# Mutating a helical minibinder against an antitoxin

The target was an antitoxin, possibly just one domain of the full protein.

Target sequence: MKKIKGIEINPKIMFGKPVIAGTRIPVYLILDLLADGITRKEIIQDYYPSLTEEDVNAALKYGAKVIQNEEIKFVEKPEKSRIASL

Its site combined loops and helices. The loops offered hydrophobic M14, F15 and P26 among positively charged K12, K17 and R24, while the helices contributed Y28, L29, L33 and Y47, with loop residues Y48 and P49 alongside. The binder had 91 residues and faced this surface mainly with helices 2 and 3.

Starting binder: GVKEFFEKYVSKVDAGMSPAEIAEIASQAAVQFDEENPDDDEGLEAMDLIVYGFQSVAFGDEAGLEETLNRMKENFPDASAALVEKLKALQ

Backbone model:
């Protein structure tokens, strides 16, 4: 299992979703807040007072690392309808 | 157990609170549960569903809320009724 400093991935915590270490705060929620224009300071002051700026930065680094290591495969087959209900 | 933690930490959540306040309360309750009940893996899973549900409502994650409601009803029916009512009331 890959580890990023400050990020925990544990199947017994939040169903294995990447979280800020020591919390139940998923990385994707931090990234969503940042994408909506919420600043790191606002995340800490108004959403998650227990986090540090380093925690928010760790979420960003995790996302970047995942993208850096991900290989995108383009699939031409039009069978998307079979996966809609899952 | 999970019911006692829900009553102690989460039943006090109401629509007057911001979504962020609601999510933080649920997250803190799950962390506390894990500290007090380190060997109760089923209980922790239920608490993490509570966290996921409140976070989903707080951030408008409709798919996450649907997953939460379905998993609570399937896996924790006796512990879930007040949570399901609470989550639906906050939508």
């Amino acid at each position: 299992m890959k580890k990023i400093k400050g990020i925990e991935i544990n199947p017994k915590i939040m169903f294995g979703k990447p979280v800020i270490a020591g919390t139940r705060i998923p990385v994707y929620l931090i990234l969503d807040l940042l994408a909506d224009g919420i600043t790191r300071k606002e995340i800490i002051q108004d959403y998650y007072p227990s986090l540090t700026e380093e925690d928010v930065n760790a979420a960003l680094k995790y996302g970047a690392k995942v993208i850096q290591n991900e290989e995108i495969k383009f699939v031409e087959k039009p069978e998307k309808s079979r996966i809609a209900s899952l | 157990g999970v019911k006692e933690f829900f009553e102690k930490y989460v039943s006090k959540v109401d629509a007057g609170m911001s979504p962020a306040e609601i999510a933080e309360i649920a997250s803190q309750a799950a962390v506390q549960f894990d500290e007090e009940n380190p060997d109760d893996d089923e209980g922790l899973e239920a608490m993490d569903l509570i966290v996921y549900g409140f976070q989903s409502v707080a951030f408008g994650d409709e798919a996450g809320l649907e997953e939460t409601l379905n998993r609570m009803k399937e896996n924790f029916p006796d512990a879930s009724a007040a949570l399901v009512e609470k989550l639906k009331a906050l939508q």

Every structure and binding outcome here came from computation, and nothing was measured. Each step mutated the current lead, meaning the best design up to that point, and was compared with it.

## Step 1: D41L+D61Y

Binder D41, in helix 3, formed a salt bridge with target K12, and loop residue D61 grazed target Y28. D41L+D61Y was predicted to strongly disfavor binding, and the starting design stayed. The variant could not be placed reliably on the target. Losing the salt bridge was a plausible cause, though either mutation could have contributed.

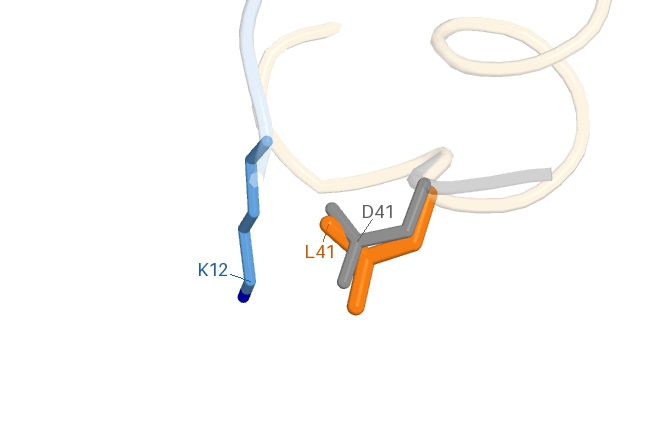
D41L overlaid on the earlier pose near target K12, with the old side chain gray, the new one orange and target residues blue. The close-ups each come from a single predicted structure, whose polar contacts are dashed; the text follows the consensus of the predictions, so the two can differ.

## Step 2: Q55W+R71F

Binder Q55 (helix 3) rested against target P26 and L29, and binder R71 (helix 4) against target F15. For the Q55W+R71F variant, predicted affinity declined sharply, so it was dropped. No dependable pose emerged. Rigid aromatic rings may have fitted poorly where flexible polar side chains had been.

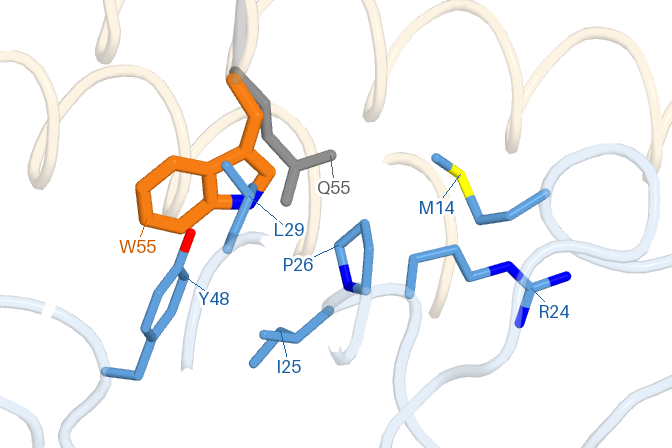
Q55W overlaid on the earlier pose, among target M14, R24, P26, L29 and Y48.

## Step 3: V31L+R71A

Binder V31, in helix 2, brushed target G22 and R24, while binder R71 lay against target F15. The computed verdict on V31L+R71A was destabilizing for binding, and the current lead stood. The variant's placement was uncertain. Alanine probably could not reach F15, but crowding by the larger leucine was also possible.

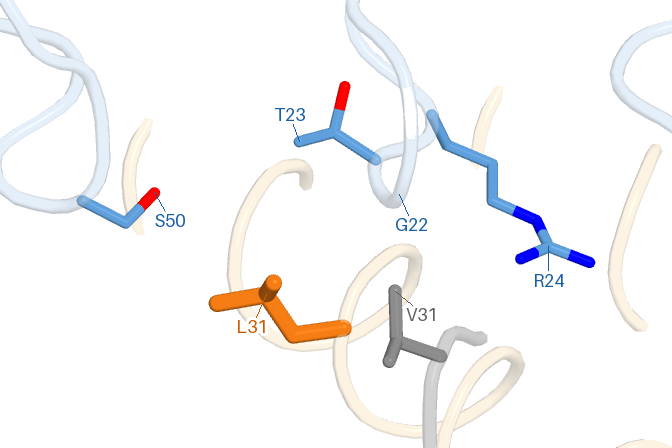
V31L overlaid on the earlier pose, near target G22, T23, R24 and S50.

## Step 4: L49F+V51Q

In binder helix 3, L49 contacted target F15 and V51 contacted target M14. Predicted binding under L49F+V51Q was severely impaired, and neither mutation was kept. The modelled complex was unreliable. Extra bulk and a new polar amide may each have suited this hydrophobic patch poorly.

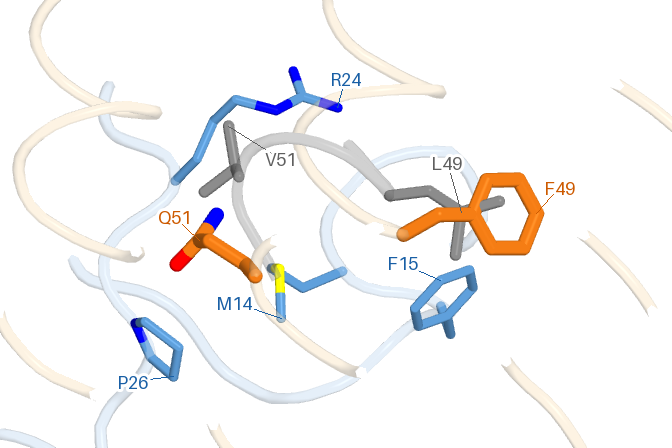
L49F and V51Q with target M14, F15, R24 and P26.

## Step 5: D61N

Binder D61 made only glancing contact with target Y28. What D61N did, basically, was reduce predicted binding, so aspartate stayed. There was no trustworthy pose to inspect. Asparagine has nearly the same shape without the charge, which suggested that the carboxylate mattered, although its faint contact did not explain why.

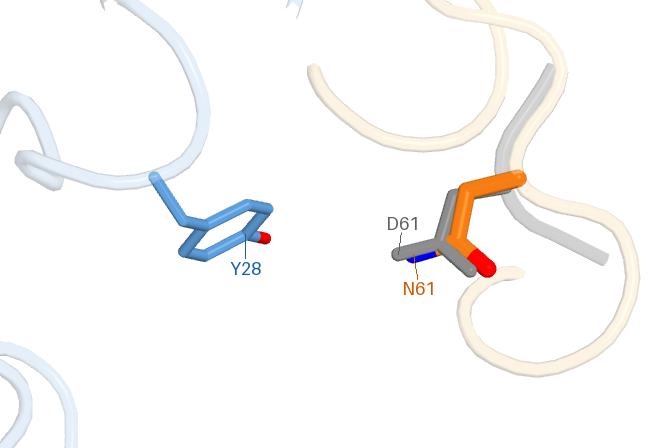
D61N beside target Y28.

## Step 6: M17K+Y52F

Binder M17, in a loop, had no consistent target contact, while Y52 in helix 3 leaned on target F15 and K17. M17K+Y52F was predicted to strongly favor binding and became the current lead.

Binder F52 kept those partners and added target M14 and Y28, and binder E67 gained a salt bridge with target K17. The binder's new lysine made no steady contact. Removing the hydroxyl plausibly let the ring settle into hydrophobic surroundings without burying a polar group, but neither mutation was tested alone.

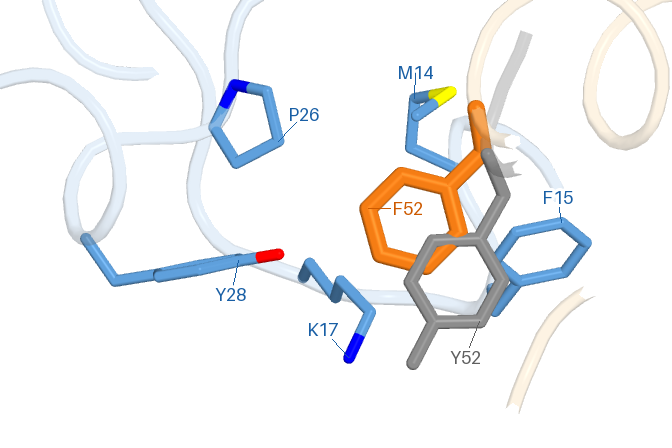
Y52F among target M14, F15, K17, P26 and Y28.

## Step 7: V51T+F59A

In binder helix 3, V51 now only skimmed target M14 and R24, whereas F59 nestled among target L29, L33, Y47 and Y48. For the V51T+F59A variant, predicted affinity improved, and both mutations were carried forward.

Binder T51 lightly touched target R24, and A59 just reached target L29. Binder E24 gained contact with target P49 and binder F52 with target P26, while binder Q55 lost a hydrogen bond to target Y48. Removing the large ring may have let the helices seat better, though threonine's share was unknown.

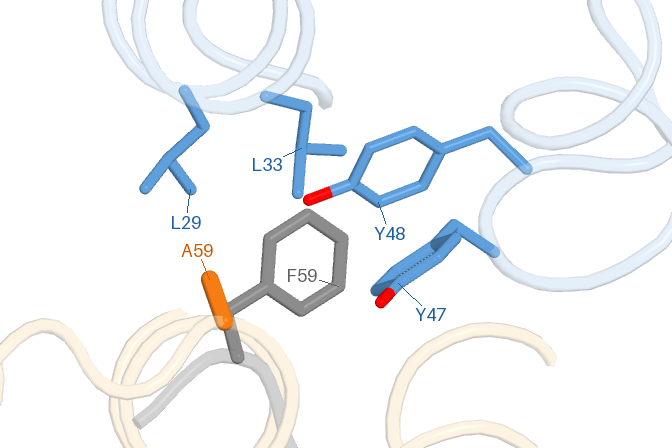
F59A with target L29, L33, Y47 and Y48.

## Step 8: A30Y

Binder A30, in helix 2, sat at the edge of contact with target R24. The modelled verdict on A30Y was destabilizing for binding, so alanine remained.

The tyrosine lay along target R24 and hydrogen-bonded to it, and binder P19 and A20 gained contacts around target D46, Y47 and P49. However, binder D34 lost its salt bridge to R24, and binder E24 and V31 came off target P49 and T23, respectively. The new contacts were apparently worth less than those they displaced.

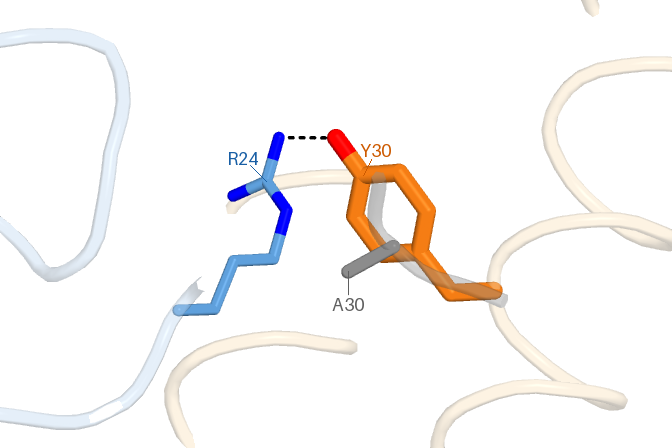
A30Y beside target R24.

## Step 9: E24V+D61V

Binder E24, in helix 2, rested on target P49. Binder D61 by now hydrogen-bonded to target Y28 and touched L29, close to the target's like-charged D32. Predicted binding under E24V+D61V was greatly impaired, and the pair was discarded.

The pose shifted, with V24 meeting target L33 and Y47 and V61 finding no steady partner. Binder S27 and Q28 gained hydrogen bonds, but binder D41 lost its salt bridge, and V31 and F52 lost target T23 and M14, respectively. Any relief of repulsion from D32 seemed outweighed by these losses and the missing bond to Y28.

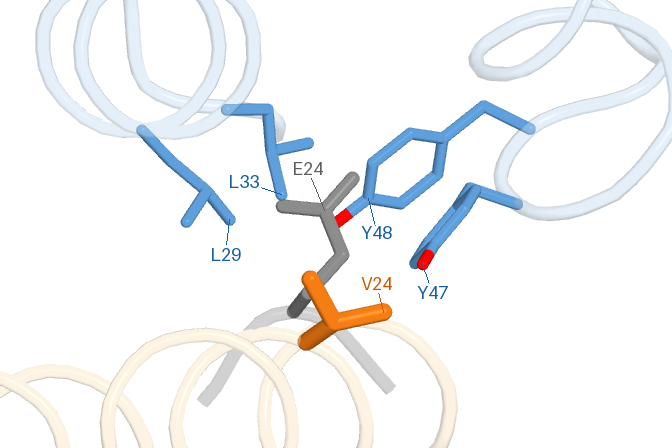
E24V with the old binder overlaid on the new pose, near target L29, L33, Y47 and Y48.

## Step 10: L44Y+E67K

Binder L44 (helix 3) grazed target K12 and R24, and E67 (helix 4) paired with target K17. In essence, L44Y+E67K cut predicted binding sharply, and it was not kept. No convincing pose was found. Reversing the charge probably turned attraction to K17 into repulsion, and the tyrosine may have added crowding.

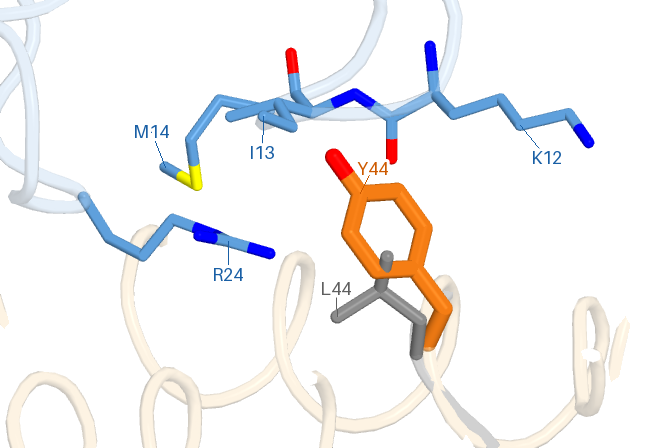
L44Y overlaid on the earlier pose, near target K12, I13, M14 and R24.

## Step 11: E24Q+D48A

Binder E24 touched target P49. Binder D48, in helix 3, sat against target M14 and F15, hydrogen-bonded to the M14 backbone and formed a salt bridge with target R24. E24Q+D48A was predicted to heavily disfavor binding, leaving the current lead in place. The variant's pose was uncertain. Alanine can make neither polar interaction, so D48A was the likelier culprit, although it was not isolated.

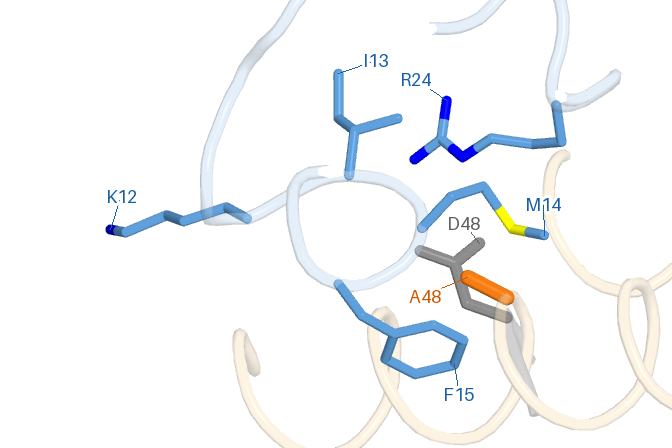
D48A overlaid on the earlier pose, with target K12, I13, M14, F15 and R24.

## Step 12: A23G

Binder A23, in helix 2, had no lasting contact with the target. For the A23G variant, predicted affinity improved, making it the current lead. Glycine made no steady contact either, but binder V31 now pressed against target R24. A small adjustment of helix 2 was possible, though the contacts did not really explain the gain.

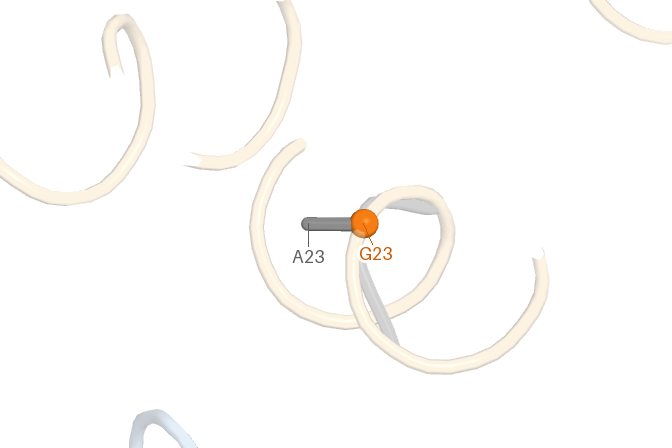
A23G, with no target residue close enough to draw.

## Step 13: A30D+L49F

Binder A30 brushed target R24, and binder L49 lay against target F15. The computed verdict on A30D+L49F was strongly destabilizing, and both were dropped. Without a reliable pose, there was no evidence that the aspartate paired with R24. As in steps 4 and 8, larger side chains at these positions may have disturbed the fit.

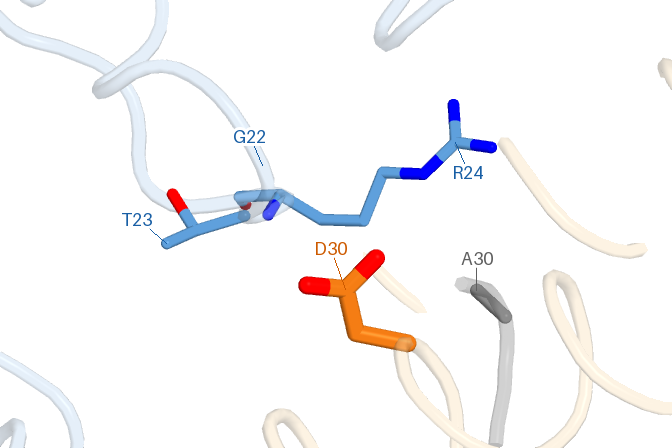
A30D overlaid on the earlier pose, near target G22, T23 and R24.

## Step 14: K12L+N75D

The binder's own K12 (helix 1) and N75 (helix 4) had no regular target partners. Predicted binding under K12L+N75D was roughly preserved, and the current lead was retained. Neither new residue engaged the target, which probably explained the indifference, although binder E24 picked up contact with target Y48.

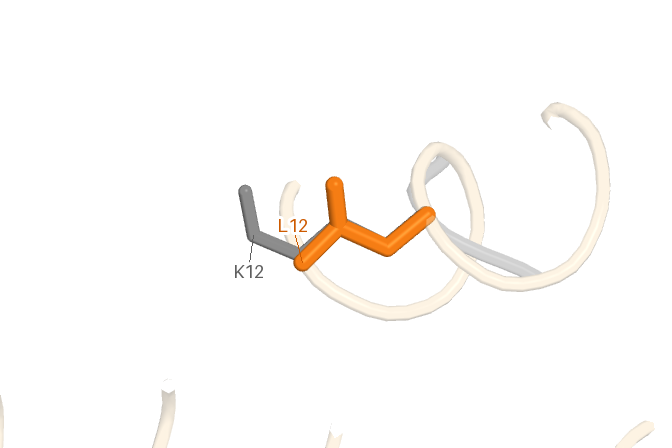
Binder mutation K12L, with no target residue near enough to show.

## Step 15: Q55W+R71I

Binder Q55 now hydrogen-bonded to the backbone of target R24 and touched target L29, while binder R71 still met target F15. What Q55W+R71I did was greatly reduce predicted binding, so it was set aside.

W55 spread across target M14, R24, I25, P26 and Y48 without that hydrogen bond, and I71 lost touch with the target. Binder A20 gained target Y47, but binder E24 and V31 lost their packing. The tryptophan may have wedged helix 2 aside, though losing the arginine could also have been responsible.

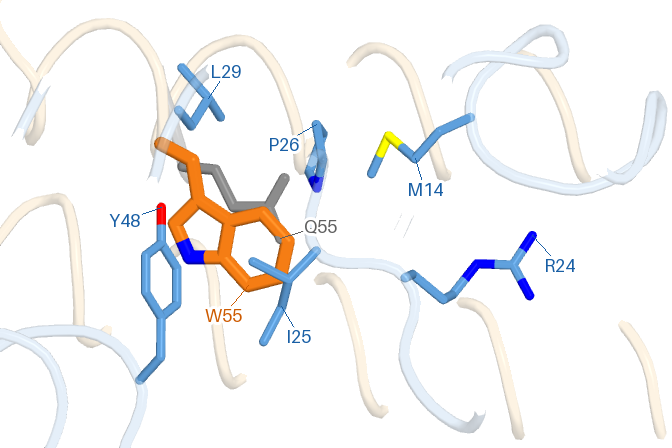
Q55W among target M14, R24, I25, P26, L29 and Y48.

## Step 16: L49A

Binder L49 made hydrophobic contact with target F15. L49A had an essentially neutral influence on predicted binding, and leucine stayed. Alanine scarcely reached F15, but binder L44 and T51 closed onto target R24 and M14, respectively, perhaps compensating.

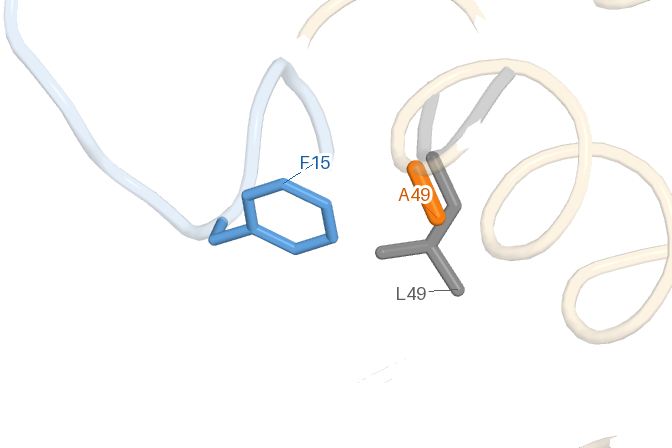
L49A beside target F15.

## Step 17: R71W

Binder R71 lay against the ring of target F15. For the R71W variant, predicted affinity fell steeply, and arginine was kept. No dependable pose emerged. This single mutation showed that position 71 mattered by itself. Arginine's flexible reach or its charge may have suited F15, consistent with the paired variants carrying phenylalanine, alanine or isoleucine there.

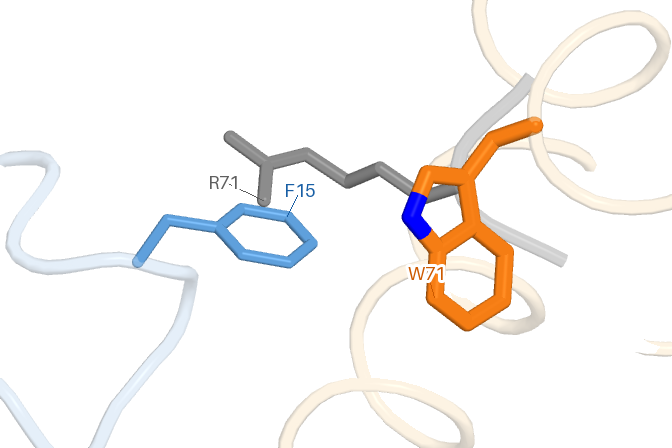
R71W beside target F15.

## The final design

The best design came from step 12 and carried M17K+A23G+V51T+Y52F+F59A. It was predicted to bind far better than the start, with a confidently modelled interface.

Final binder: GVKEFFEKYVSKVDAGKSPAEIGEIASQAAVQFDEENPDDDEGLEAMDLITFGFQSVAAGDEAGLEETLNRMKENFPDASAALVEKLKALQ

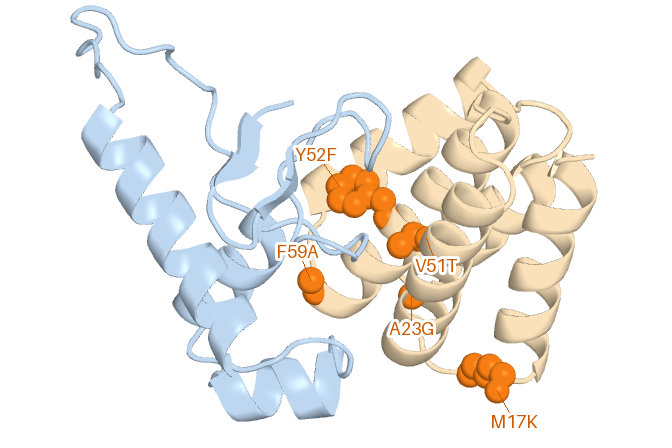
The whole final complex, with the target pale blue, the binder pale orange and side chains that differ from the start as orange spheres.

## What this target wants from a binder

The predictions favored a hydrophobic center on helix 3, with binder F52 against target M14, F15, P26, Y28 and L29. Beside it, they favored polar side chains that could bond to the target's backbone, as binder D48 did at M14 and Q55 at R24. Arginine was preferred at binder position 71, against target F15.

Around that center, the favored designs matched the target's positive charges with acids: binder D34 and D48 with R24, D41 with K12, and E67 with K17. Support for these pairs came from contacts and double mutations, whereas aspartate at binder position 61, facing target Y28, beat asparagine directly. Binder E24 held the edge at target P49 and S50, and V31 lay on target T23 and R24.

Elsewhere, the predictions favored small binder residues: G23, A30 and, as a pair, T51 and A59. Position 49 accepted leucine or alanine. They argued against removing or reversing the interface acids, and against adding aromatic bulk at positions 30, 49, 55 or 71, although only the changes at 30 and 71 were tested alone.